Interviewer: The target is an RNase H type-1 domain-containing protein from a candidate division Zixibacteria bacterium.

Its sequence is: MKLYFYGKCFETLNDRPGKGVISIMLPDLGVIYRTQFEGNQRECEYTAAIMAVKFVEKNKEMLSKQKIQLLSDASQLIEEVNHNAPVSARDKVYRDTVLMYLRKFEMTLSWIPRAENRAAGLVPDLPALKLKLDLDFDFGQKGNDSALGSKGGESDMFRTD

The starting minibinder is: MKKELQPVMVQDKDDPDKYTPKEIEVEVPEDGNYVPLFVRPDAEVQVVDGEIYVQIGDKVWIL

This is the structural model for those sequences.
């Protein structure tokens, strides 16, 4: 089974967090799962990879006898995971997490050109499901809850009390 | 938790570039984020307790 992942920060300046996107593509299911994510380029790439490996974990019984190939154009991530390239102390947590999942589920990780990354393709503008994302990492923007919402995201602003 | 109708984009059987919104009843958490979901035309989607289940034939996937 092939599983594509893609992360991109569109507002990158000096590795500061910005507006970005994370996406996975599951060709055998015909599923695209894409959401906005605030992070620097590295955080977007690694968070997308972790979404992909969590899918495998959630479906491990159906996938236990299949070879799973993770595919992305995140070349630096792939060098850090596959070839032990130097990684920052913060990114090491992400790299080690991805590596743990690759070993546990015997997955492979391979580089592909951006043009071949099906998770990076155009997606029609669509309404979104309201879901709880399970991103339990030490990414915590925990220090300022009021700033985490969507910009102008004002369903929380309707105080009914 | 409350139940709401939420859209999922279903690919057309005859035109792979066309998607049609289909409303599904889901339990919506008060603190949830919105996530776009696109599925093939033979997929059945259910959302239970904040998890997305996609049924294709006799197989059920968790997203």

All structures and outcomes here are computed predictions, assessed at the binding interface rather than measured.

What does V26F do in the binder's second strand?

Designer: It is predicted to be harmless, but brings no gain. Neither version docks convincingly, so no contact can be assigned to the larger ring. The starting design remains the parent sequence.

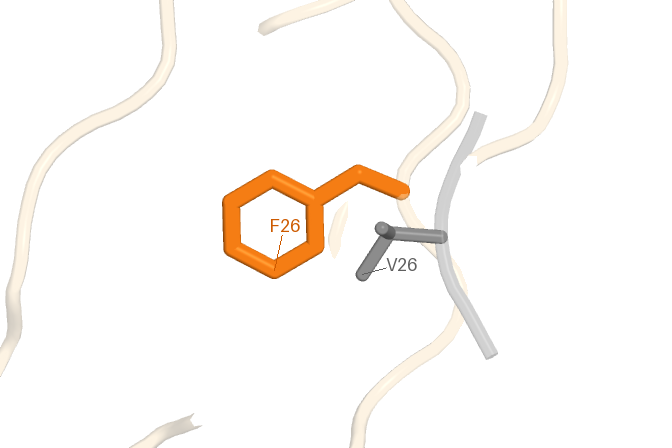
V26F is shown with the old side chain gray and the new one orange; target residues, blue in close-ups, are too distant to appear here. Throughout, dashed lines are the polar contacts of just the one model drawn; the text counts only contacts that most of the models share.

Interviewer: And Q6N, in the first strand?

Designer: Predicted affinity is about unchanged. The amide side chain shortens, the binder's placement stays uncertain, and the change is dropped.

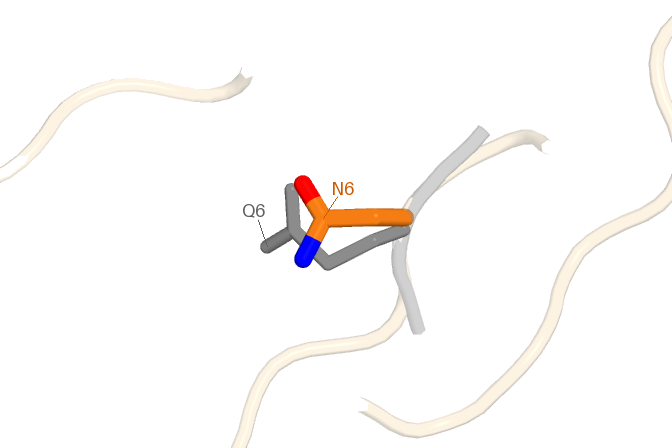
Q6N is shown with the old binder overlaid on the new pose and no target residue in range.

Interviewer: What about L37E, in the third strand?

Designer: It is disfavored by the calculation and discarded. A charge may be unwelcome in place of leucine, but there is no reliable pose to confirm that.

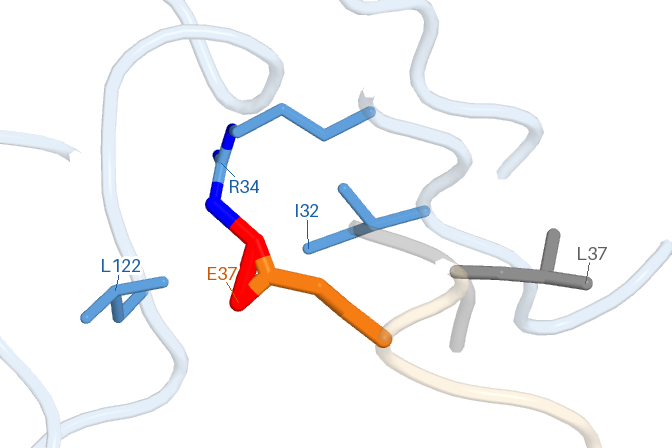
L37E is shown in overlay near target I32, R34 and L122.

Interviewer: How does L37I+I62V fare, in the third and sixth strands?

Designer: Predicted affinity increases, and this mutant becomes the parent sequence. The binder now has a defined position, with its I37 against target L129, while its V62 rests on target K58 and makes a backbone hydrogen bond to target N59. Both changes reshape hydrophobic side chains, and neither can be credited alone.

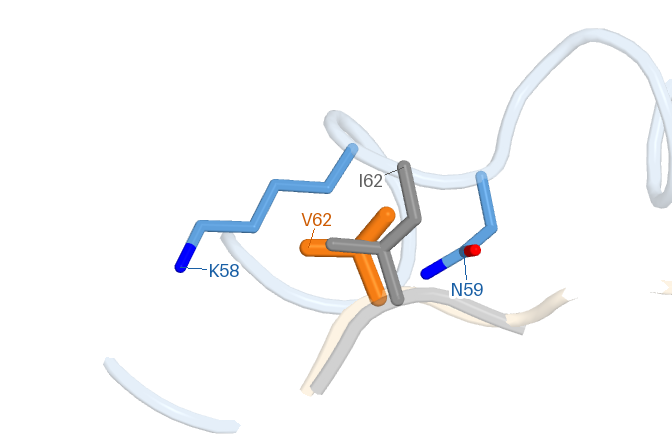
I62V is shown beside target K58 and N59.

Interviewer: What happens with P36N, in the third strand?

Designer: It is strongly favored by the calculation and joins the parent sequence. Proline lies against target V123, P124 and A128, whereas asparagine pairs its backbone with that of target R34. Proline lacks a backbone NH, so removing it probably allows better strand pairing. Binder M9 also meets target L126, and binder N33 bonds to the backbone of target L133, although binder V35, I37 and R40 give up some packing.

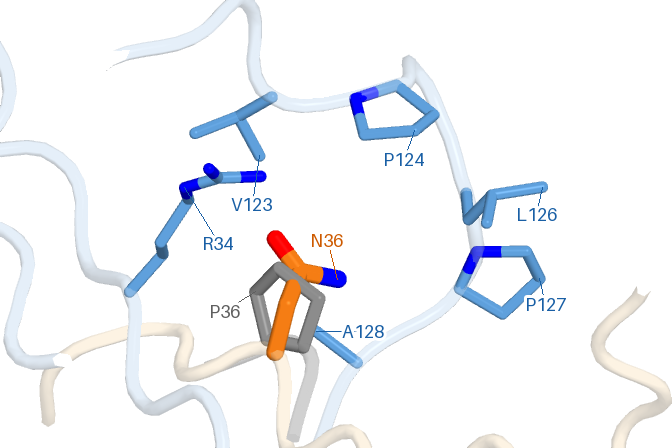
P36N is shown with target R34, V123, P124 and L126 to A128.

Interviewer: And Q6M+I37L, in the first and third strands?

Designer: The pair is predicted to be tolerated, leaving the parent sequence in place. Binder Q6 touches target L129 and hydrogen-bonds to the backbone of target K130; methionine trades that bond for packing against both. Restoring leucine moves binder position 37 from target Y33 to L129, and binder V35 regains target L131. These exchanges seem to balance.

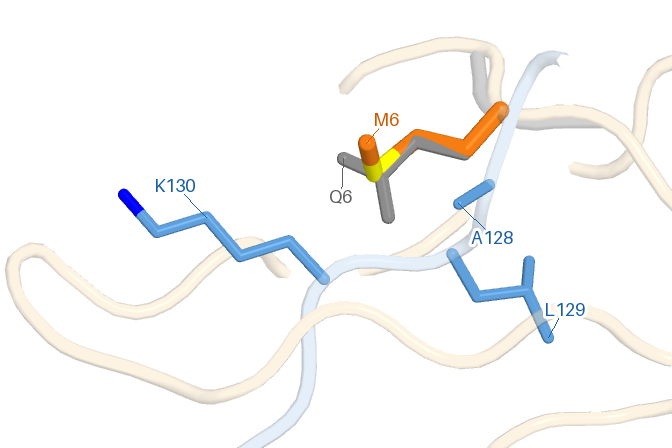
Q6M is shown beside target A128, L129 and K130.

Interviewer: What if the methionine comes with a sixth-strand change, as Q6M+V62I?

Designer: That is about level by the score and is not kept. Methionine makes the same trade, and binder N36 picks up target P124. Isoleucine keeps valine's contacts with target K58 and N59, suggesting that either side chain fits.

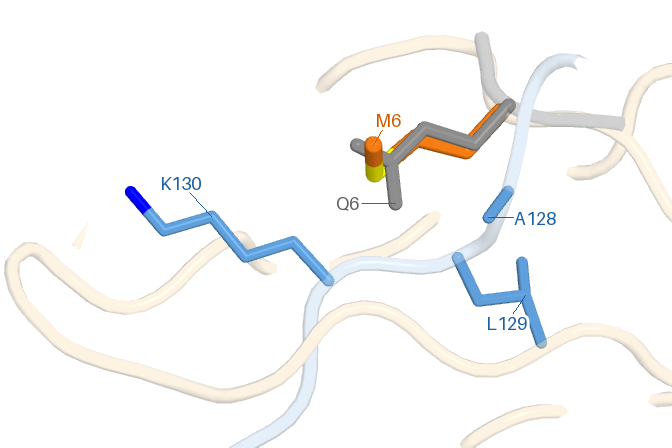
Q6M is shown in this mutant with target A128 to K130.

Interviewer: What about Q6M+V26F+I37L, across the first three strands?

Designer: It is predicted to be advantageous, and all three changes enter the parent sequence. Binder V26 only grazes the target, while F26 reaches target L129 and L131. Binder M6 and L37 also gather around target L129. Since Q6M+I37L alone is neutral, phenylalanine appears to make the difference, plausibly by filling out a hydrophobic cluster. It gives no gain in the starting design, so it may need an established interface.

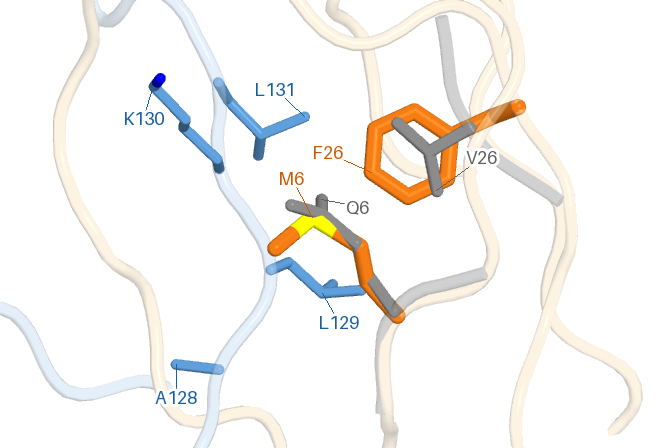
Q6M and V26F are shown with target A128 to L131.

Interviewer: How does G32L+V35S do, in a loop and the third strand?

Designer: Predicted affinity decreases sharply, so the parent sequence stands. Binder L32 reaches target K130, which glycine hardly touches. Binder V35 sits among target Y33, L131 and L133; serine keeps its backbone pairing and adds hydrogen bonds to target Y33 and T35, but abandons both leucines. First-strand packing also thins. The new bonds probably cannot repay the lost hydrophobic burial, though the loop change may share the blame.

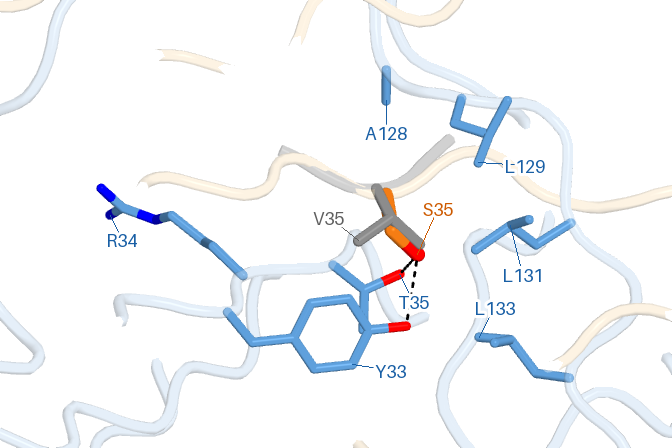
V35S is shown in overlay with target residues including Y33, T35, L129, L131 and L133.

Interviewer: And G50R+K59F+V62Y, in a loop and the sixth strand?

Designer: That mutant is inferior by the score and is set aside. Binder R50 settles against target K132, which glycine only brushes. Binder F59 meets target M62 as lysine does, and binder Y62 retains target K58 and N59. The contacts do not explain the decline.

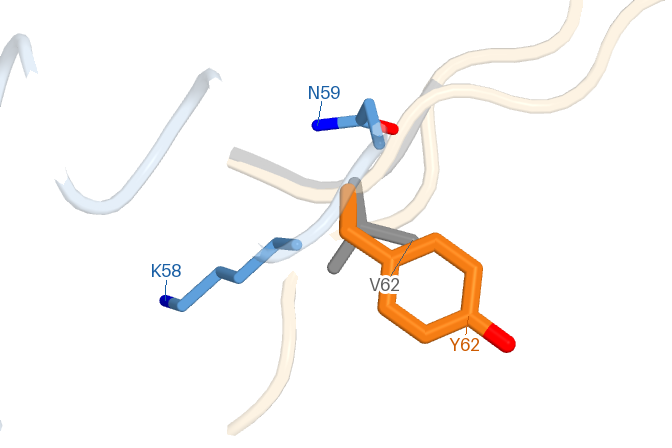
V62Y is shown beside target K58 and N59.

Interviewer: What comes of N36K+V39I+R40K, along the third strand and the following loop?

Designer: It is predicted to be very damaging and is dropped. Binder K36 keeps the backbone bond to target R34 and adds a salt bridge to target D125, while binder position 39 remains peripheral. However, binder K40 merely leans on target G30, where arginine pairs backbone to backbone, and binder M6, P7 and I24 lose contacts along target A128 to K130. Those losses may outweigh the salt bridge, but no single change is isolated.

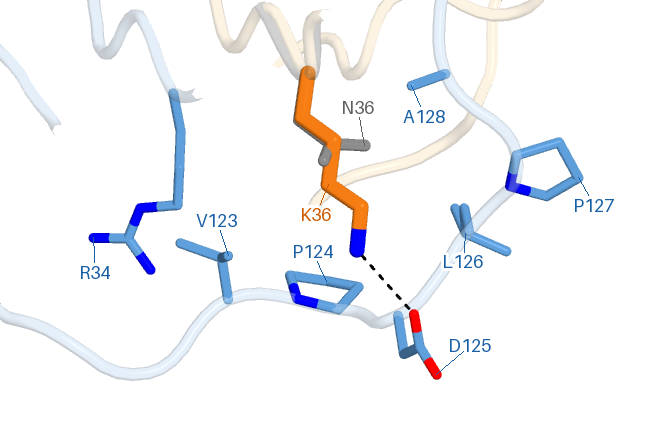
N36K is shown with target R34 and V123 to A128.

Interviewer: What about E30Q+W61A, in a loop and the sixth strand?

Designer: The calculation strongly disfavors it, and neither change is kept. Binder position 30 retains its backbone bond to target K130. Binder W61, though, nestles among target M1, L29, F55, N59, M62 and L63, a largely hydrophobic patch that alanine scarcely reaches. Losing the ring is the likeliest cause, and a new salt bridge from binder D31 to target K132 does not rescue the mutant.

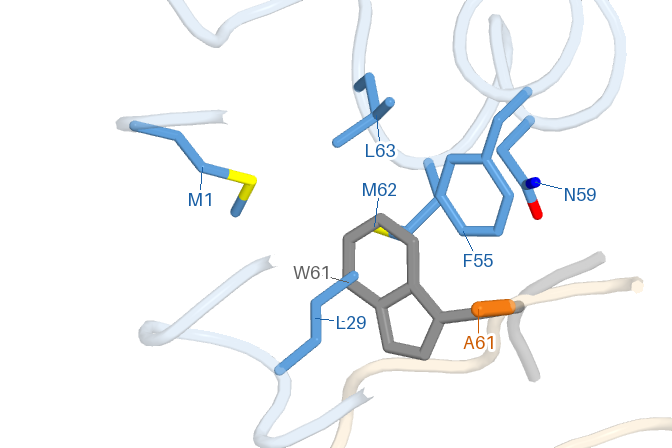
W61A is shown among target M1, L29, F55, N59, M62 and L63.

Interviewer: And M9I, in the first strand?

Designer: It is predicted to be harmful, so methionine stays. A glancing contact with target L126 gives way to one with target P127, and binder R40 gains target L29. These small differences offer no clear explanation.

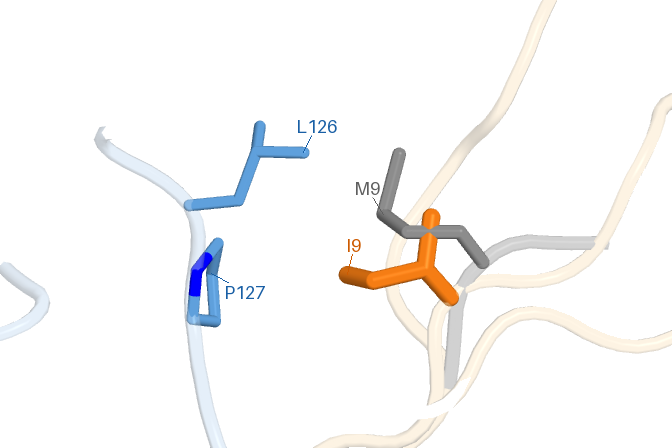
M9I is shown near target L126 and P127.

Interviewer: How does P7L+P29G+N36E fare, in the first strand, a loop and the third strand?

Designer: It is far inferior by the score and is discarded. Binder P29 lies along target K130, L131 and K132, with a backbone bond to the first, while glycine holds no stable contact. Binder position 7 moves from target P127 and A128 to L129, and binder E36 still pairs with target R34. The pose shifts, and binder M6 and V8 leave target L129, despite new packing by binder Y34 and L37. The rigid prolines may hold this surface in shape, though glutamate could also contribute to the loss.

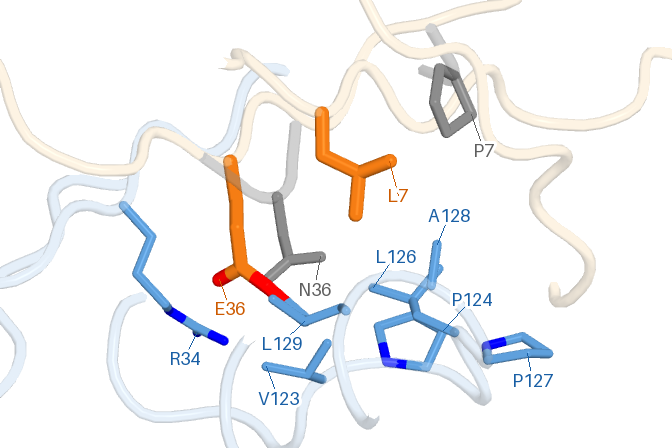
N36E and P7L are shown with target residues including R34, P124, P127, A128 and L129.

Interviewer: What does V8I do in the first strand?

Designer: It is predicted to be tolerated but is not adopted. Both side chains rest on target L129, and the extra carbon finds no new partner.

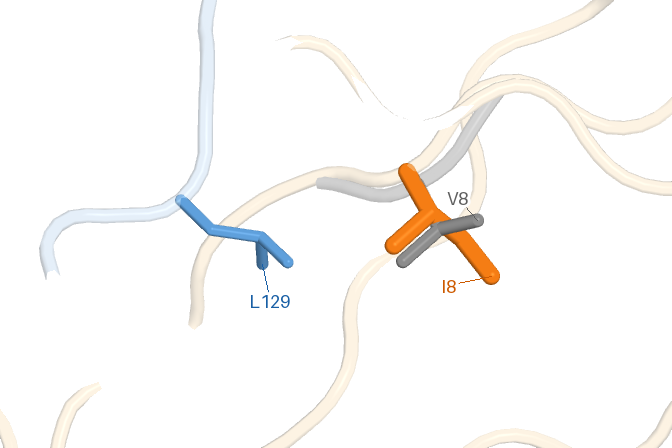
V8I is shown beside target L129.

Interviewer: And M6D, on the same strand?

Designer: Predicted affinity decreases greatly, so methionine is retained. Aspartate still touches target L129 but loses target K130. Because glutamine and methionine perform similarly here, the trouble is probably a short, charged side chain beside the hydrophobic cluster, more than polarity itself.

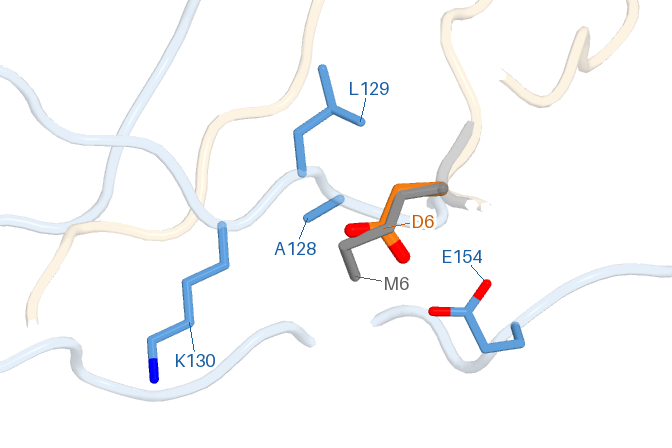
M6D is shown in overlay with target A128, L129, K130 and E154.

Interviewer: Which design comes out best overall?

Designer: Q6M+V26F+P36N+I62V, with position 37 back at leucine. It is far superior to the start by the score, and its interface is confidently predicted.

Its sequence is: MKKELMPVMVQDKDDPDKYTPKEIEFEVPEDGNYVNLFVRPDAEVQVVDGEIYVQIGDKVWVL

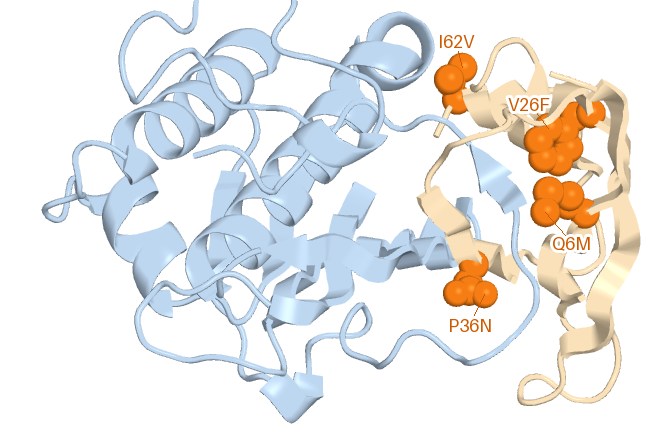
The final complex is shown with the target pale blue, the binder pale orange and side chains differing from the start as orange spheres.

Interviewer: What does this target want from a binder?

Designer: The predictions favor backbone pairing supported by two hydrophobic patches. Binder N33 and V35 pair with target L131 and L129, while binder N36, F38 and R40 pair with target R34, I32 and G30. Binder position 36 appears to need a free backbone NH, which asparagine supplies.

Around target L129 and L131, the favored binder has an aromatic F26, a nonpolar V35, aliphatic residues at 8 and 37, and a long, uncharged side chain at 6. At the patch around target F55 and M62, it keeps the large ring of binder W61, with valine or isoleucine beside it at 62.

The predictions argue against proline at binder position 36, aspartate at 6, glutamate at 37 and isoleucine at 9. Less directly, the combined mutants warn against shrinking binder W61, making V35 polar, or replacing P7 and P29. Where packing is lost, added salt bridges or side-chain hydrogen bonds do not restore predicted affinity in these mutants.